Client: How does an antibody grip a largely helical surface where oily rings lie among charged side chains, mostly positive ones?

Consultant: It has to cover the rings while giving nearby charges polar partners. That is the problem posed by this Rap1a immunity protein domain-containing protein from Rhodocyclaceae. Every structure and outcome discussed here is computed, not measured.

Client: The target sequence is: MHASRSLLPVTFCLVAGLATPGAHGAPTFKVLGFDDMSCQAWIASRDDSEQRTLYLAWMRGVLTGHNYARPAQQVSAISSGTLENFVNRYCSEKPKGDFGEAVLRLADQFSGRNAPITK

The starting antibody Fv is: VH: EVKLVESGPELKKPGETVKISCKASGFDFTEGSMNWVKQAPGKGLKWMGWINTDTGEPTYADDFKGRFAFSLETSASTAYLQINNLKNEDTATYFCARSLDFGFGMEYWGQGTTLTVSS VL: DIVMTQAPATLSVTPGDRVSLSCRASQSIDIDLYWYQQKSHESPRLLLKYASILQSGIPSRFSGSGSGSDFTLTINSVEPEDVGMYYCQNYWEPGYTFGGGTKLEIK

Predicted starting complex, target first:
Amino acid sequence: MHASRSLLPVTFCLVAGLATPGAHGAPTFKVLGFDDMSCQAWIASRDDSEQRTLYLAWMRGVLTGHNYARPAQQVSAISSGTLENFVNRYCSEKPKGDFGEAVLRLADQFSGRNAPITK
Amino acid sequence: EVKLVESGPELKKPGETVKISCKASGFDFTEGSMNWVKQAPGKGLKWMGWINTDTGEPTYADDFKGRFAFSLETSASTAYLQINNLKNEDTATYFCARSLDFGFGMEYWGQGTTLTVSS
Amino acid sequence: DIVMTQAPATLSVTPGDRVSLSCRASQSIDIDLYWYQQKSHESPRLLLKYASILQSGIPSRFSGSGSGSDFTLTINSVEPEDVGMYYCQNYWEPGYTFGGGTKLEIK
């Protein structure tokens, strides 16, 4: 039998050093978006139609990805006006938030799930 | 259980001041907004405005700019509607209402506070 | 402000009827339209979001349709407990105005 013990102390130290209390229940994932995803950046883009168009296109990409991953809970086509109004309301309520989070909340509501994805 | 409990009925004279409370329980009070809605006797619903429960910033509908003030007591999970210089047309039931999903619609309503203003 | 107009003002029906309540916006509001029910001496109750998305806990006999400026609330088979006022509300622009309401009553 050729079983060998790995360096256990190194693995234990890395796990212990990275844990943050209070981050539980919801899965974390990497957002592949813009350098500045803040509601402040969203609000400022009101005066920059090219940037606003990029933000809206990115959000539609997120919704398409959602529909690919959750075909039983798809979000129907949503106009740019409805996307803008939803994100505007989200950012007015959470001015320190991210508009990337807003599109996730939109998917939660428009899919009929009314809750974040947890699995 | 999500609950909004308003203060009891008020009987006032013109020129007086009233302060109506709306106590929330069963959710994170600071996650969204609190709306106020007026319903005069035998009439429909009229949106008065809302207050951001995180920042305390109020927004008033045009007809309610002036004598009306929204405020919060965050430590008590309570929103307030104050009406100064009461007039006979302020006679109405006043509702607090909110959504848990960042102010999208009014999912939860207080029971209403009946205000009567008579000389 | 966007004016929301509801018709008819009063609708008298027999239990089991399929009924439709109209709501018209003075300009396009896309799908940003909400429906509420208010029974006598009660607080309003959210029925539908975004014109057609049924709120959790609302019976499936309620449905909504429309986009732009013309919206319909349908009750597939009216029950006696459905008596009350029905209000539409726009969320498109600030002011978030309600319609004047439709009273649903039993003959």

Consultant: Numbering is sequential along each chain. H: and L: mark the antibody's heavy and light chains, and target residues have no prefix.

Client: What does L:Y50->F do? In CDR-L2, this tyrosine lies against F86 and F110 and hydrogen-bonds to R89.

Consultant: Predicted affinity rises, making this the best design so far. Phenylalanine gives up the hydrogen bond, keeps both aromatic neighbours and adds T82 and L106. This patch probably suits a wholly nonpolar ring. Elsewhere, H:D54 gains a salt bridge with K96.

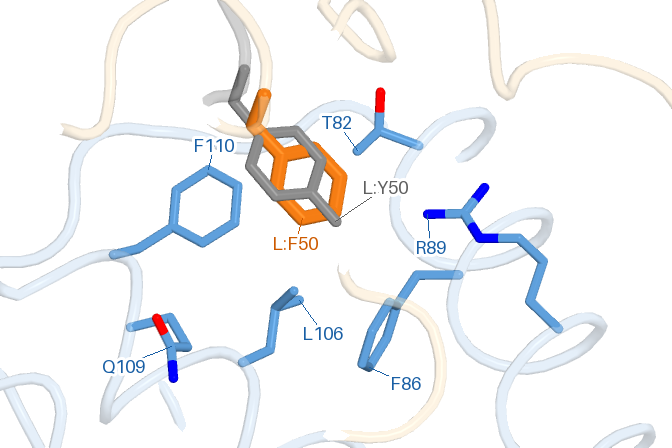
L:Y50->F near T82, F86, R89, L106 and F110, with the old side chain gray, the new one orange and target residues blue. Dashes in these pictures mark polar contacts in a single prediction; the text counts only contacts that most of the models share.

Client: And L:D32->R with L:Y91->G? The CDR-L1 aspartate forms a salt bridge with R89, which the CDR-L3 tyrosine touches and hydrogen-bonds through its backbone.

Consultant: The pair is predicted to be severely damaging and is dropped. No reliable binding arrangement emerges. Facing R89 with another positive charge while removing a neighbouring ring plausibly undoes the site, though neither change is tested alone.

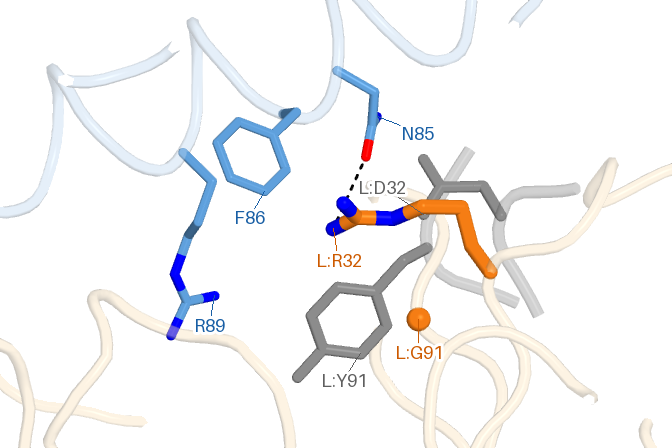
L:D32->R and L:Y91->G with N85, F86 and R89.

Client: What about H:G103->K with L:K49->R? The CDR-H3 glycine's backbone hydrogen-bonds to R89 and E93, and the framework lysine bonds to Q109.

Consultant: The ranking is about level, so neither is kept. The new lysine rests against Q109 without glycine's backbone bonds, while arginine bonds to Q109 and N114. The H:D54 salt bridge disappears. Gains and losses may cancel.

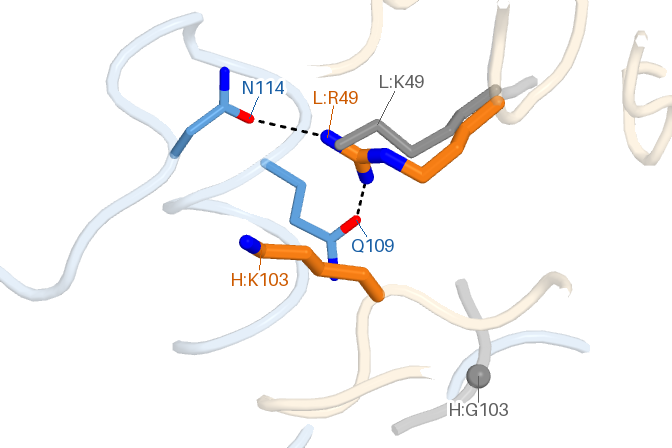
H:G103->K and L:K49->R near Q109 and N114, with the old binder laid onto the new pose.

Client: How do H:S99->P and L:Y91->L fare? The CDR-H3 serine has no lasting target contact, and the tyrosine sits against R89 with its backbone bond.

Consultant: This variant ranks higher, and both changes enter the best design so far. Leucine preserves both interactions with R89, so a ring appears unnecessary there. Proline only grazes E93 but may stiffen the loop. The contacts don't reveal which change deserves credit.

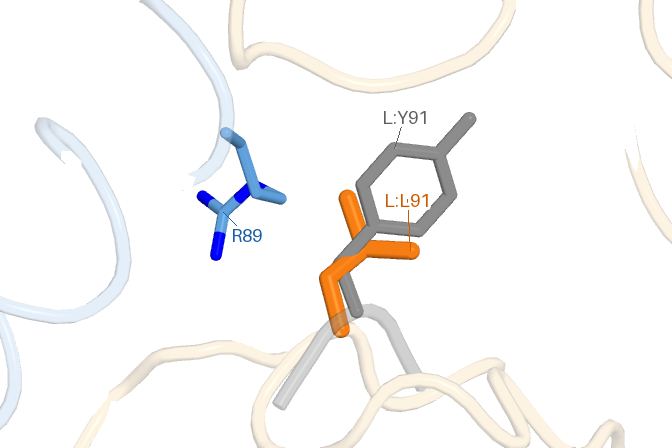
L:Y91->L beside R89.

Client: What happens with H:F104->Y? This CDR-H3 ring nestles against F86, L106 and Q109.

Consultant: It is a poorer predicted binder, so phenylalanine stays. Tyrosine hydrogen-bonds to the backbone of R105 but loses L106. The new bond probably fails to repay the cost of burying a hydroxyl and disturbing nonpolar contact.

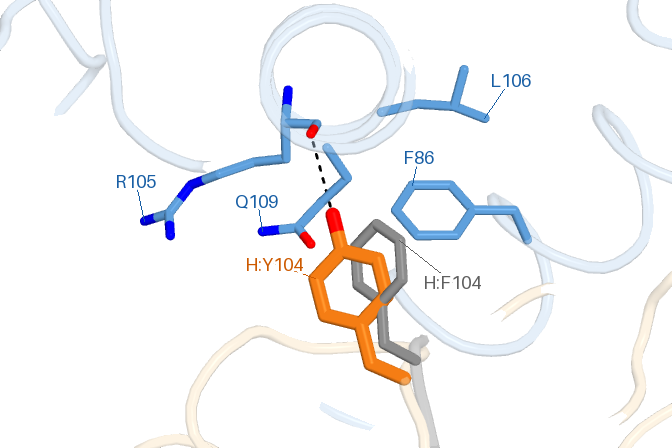
H:F104->Y among F86, R105, L106 and Q109.

Client: And H:F102->P with L:D30->E? The CDR-H3 phenylalanine touches Y90, E93 and K94, and the CDR-L1 aspartate hydrogen-bonds to S79 and T82.

Consultant: The calculation favors the pair, which gives a new best design so far. Proline touches the same residues with a smaller, rigid ring. Glutamate keeps aspartate's bonds and also reaches the backbone of T82. A steadier loop, longer reach or both could be responsible.

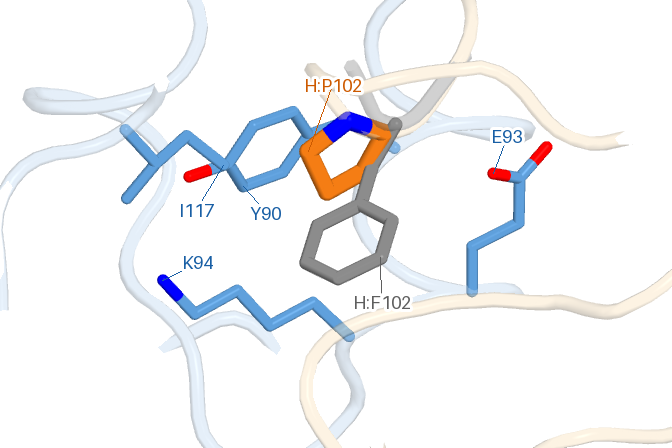
H:F102->P with Y90, E93, K94 and I117.

Client: Does the same lengthening matter in CDR-H2, with H:D54->E? That aspartate touches K96 and forms a salt bridge with it.

Consultant: It is predicted to be tolerated, with no clear gain, and aspartate stays. Glutamate lies along P95 and K96 without the salt bridge, which suggests that this ion pair contributes little.

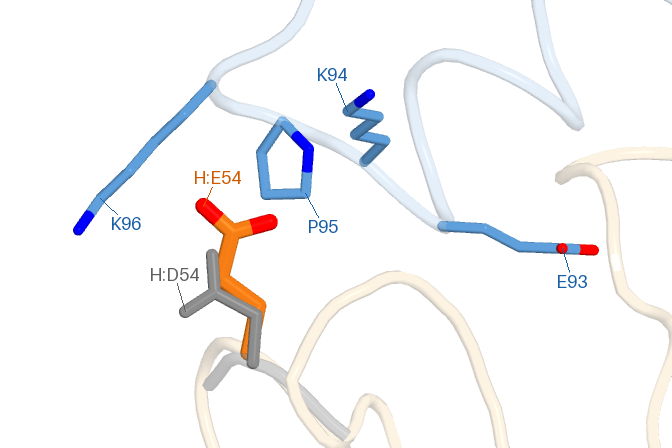
H:D54->E beside E93, K94, P95 and K96.

Client: What does H:F104->Y do now that H:P102 is nearby? The phenylalanine currently contacts F86, R105, L106 and Q109.

Consultant: Predicted affinity falls, and the change is again set aside. Tyrosine bonds to the R105 backbone and loses L106 as before, so the preference seems to belong to the pocket itself.

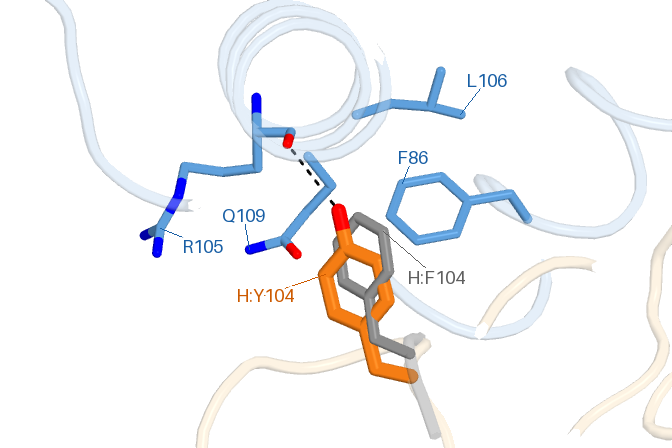
H:F104->Y with F86, R105, L106 and Q109.

Client: What about H:G103->Q, at the glycine whose backbone bonds to R89 and E93?

Consultant: It ranks far lower, so glycine remains. Glutamine still bonds to both residues and also leans on R89, so the contacts don't explain the drop. Crowding near R89 is possible. Lysine, tolerated here alongside L:K49->R, contacted Q109 instead, so size alone is unlikely to be the cause.

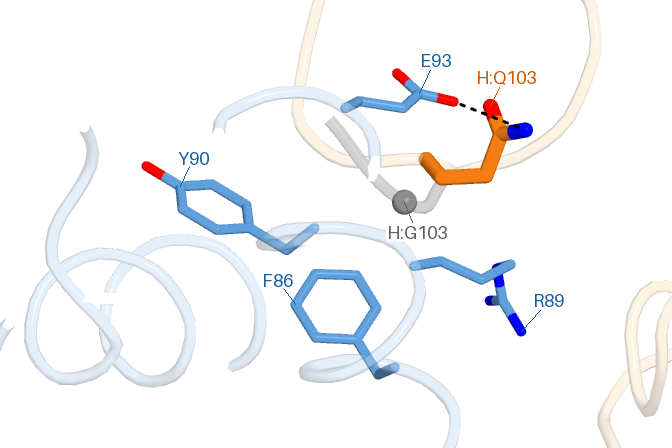
H:G103->Q near F86, R89, Y90 and E93.

Client: Suppose H:D54->E and H:F104->Y come together, replacing K96's salt-bridge partner and the ring against F86, R105, L106 and Q109?

Consultant: The combination is disfavored by the calculation and is not kept. The antibody shifts, glutamate touches K96 without a salt bridge, and tyrosine again trades L106 for the R105 backbone bond. Given the separate results, tyrosine is the likelier cause.

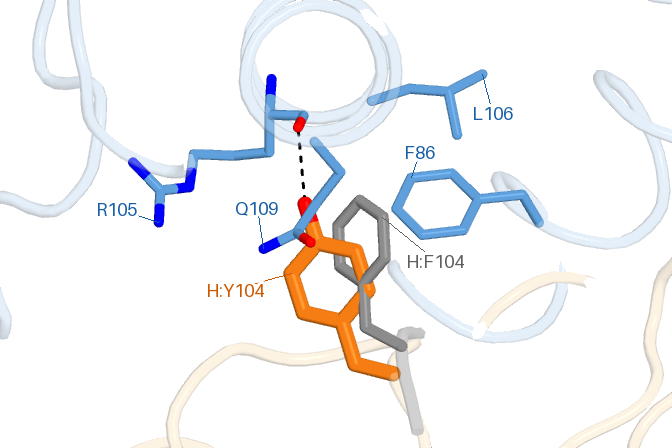
H:F104->Y in the combined variant, with F86, R105, L106 and Q109.

Client: And L:Q55->A? This CDR-L2 glutamine just brushes Q109 and N114.

Consultant: Predicted affinity is essentially unchanged, and glutamine stays. Alanine makes no persistent contact, so those glancing touches probably matter little.

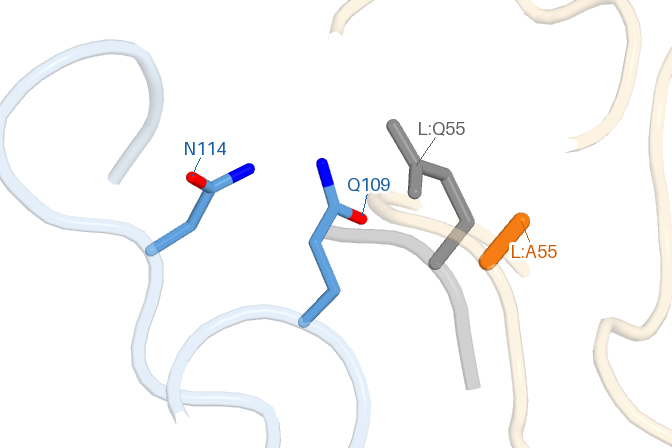
L:Q55->A near Q109 and N114.

Client: What comes of H:P102->K with L:I53->P? The proline meets Y90, E93 and K94, while the CDR-L2 isoleucine rests on F110.

Consultant: This is a much poorer predicted binder, and both changes are discarded. Lysine keeps the same neighbours but brings its positive charge close to K94. The new proline loses F110, and the antibody shifts position. Repulsion and lost nonpolar contact may both contribute.

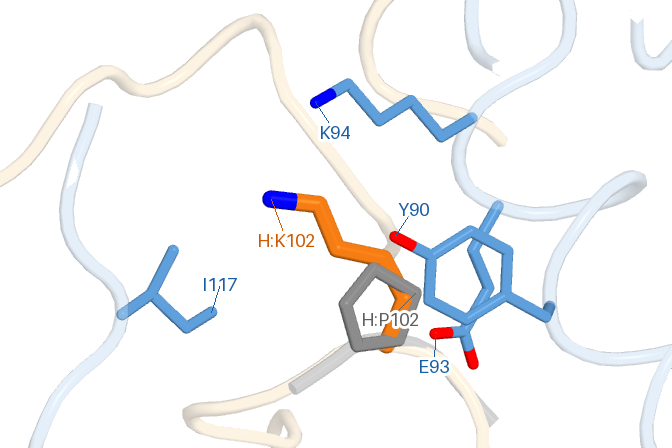
H:P102->K with Y90, E93, K94 and I117.

Client: How about H:P99->L, where proline makes only a faint contact with E93?

Consultant: That is predicted to be damaging, so proline is retained. Leucine touches E93 just as faintly. With little difference in direct contact, I infer that proline helps shape CDR-H3, though leucine's bulk could also be the problem.

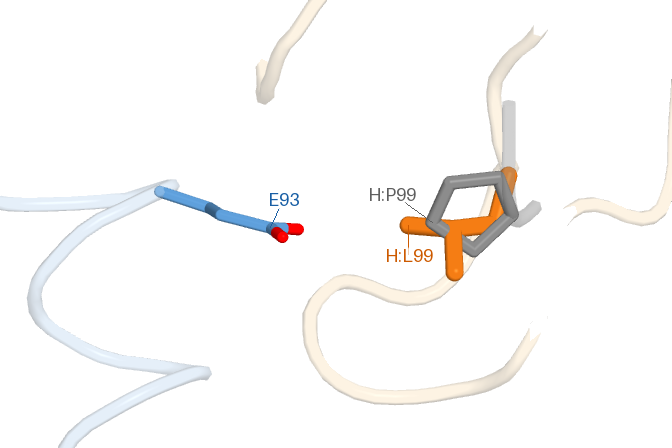
H:P99->L near E93.

Client: And H:F27->L with L:K49->S? The CDR-H1 phenylalanine has no stable target contact, and the lysine hydrogen-bonds to Q109 and N114.

Consultant: The variant ranks about the same and is not adopted. Leucine also stays clear of the target, and serine merely skims Q109. The lysine's bonds appear dispensable, perhaps because water can replace them.

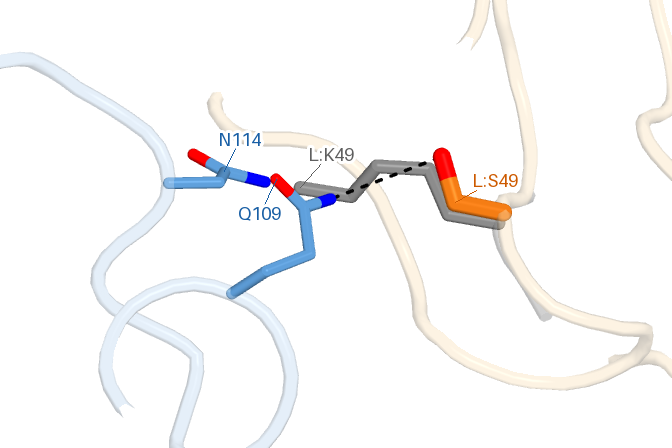
L:K49->S near Q109 and N114.

Client: Which design comes out best overall?

Consultant: The one carrying L:Y50->F, H:S99->P, L:Y91->L, H:F102->P and L:D30->E. It ranks far higher than the start, and its interface is predicted with confidence.

Its sequence is: VH: EVKLVESGPELKKPGETVKISCKASGFDFTEGSMNWVKQAPGKGLKWMGWINTDTGEPTYADDFKGRFAFSLETSASTAYLQINNLKNEDTATYFCARPLDPGFGMEYWGQGTTLTVSS VL: DIVMTQAPATLSVTPGDRVSLSCRASQSIEIDLYWYQQKSHESPRLLLKFASILQSGIPSRFSGSGSGSDFTLTINSVEPEDVGMYYCQNLWEPGYTFGGGTKLEIK

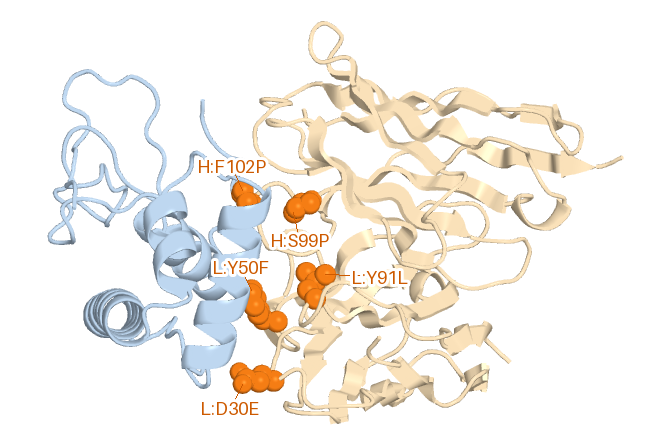
The whole final complex, with the target pale blue, the binder pale orange and side chains that differ from the start as orange spheres.

Client: So what does this target want from a binder?

Consultant: The predictions favor nonpolar rings over the patch formed by F86, L106 and F110: phenylalanine at H:104 and L:50, with L:I53 alongside. Around R89 they keep acidic L:D32, leucine at L:91 and the backbone of H:G103. E93 is held by that same backbone, H:S33 and H:N52, while L:W92 covers G81 and N85.

The favored design also has prolines at H:99 and H:102 and glutamate at L:30 reaching S79 and T82, though each arrives as part of a pair. H:54, L:49 and L:55 look more permissive.

The calculations disfavor tyrosine at H:104 or L:50, glutamine at H:103 and leucine at H:99. On the evidence of paired changes, they also argue against positive charges facing R89 or K94, and against stripping nonpolar contact from L:91 or L:53.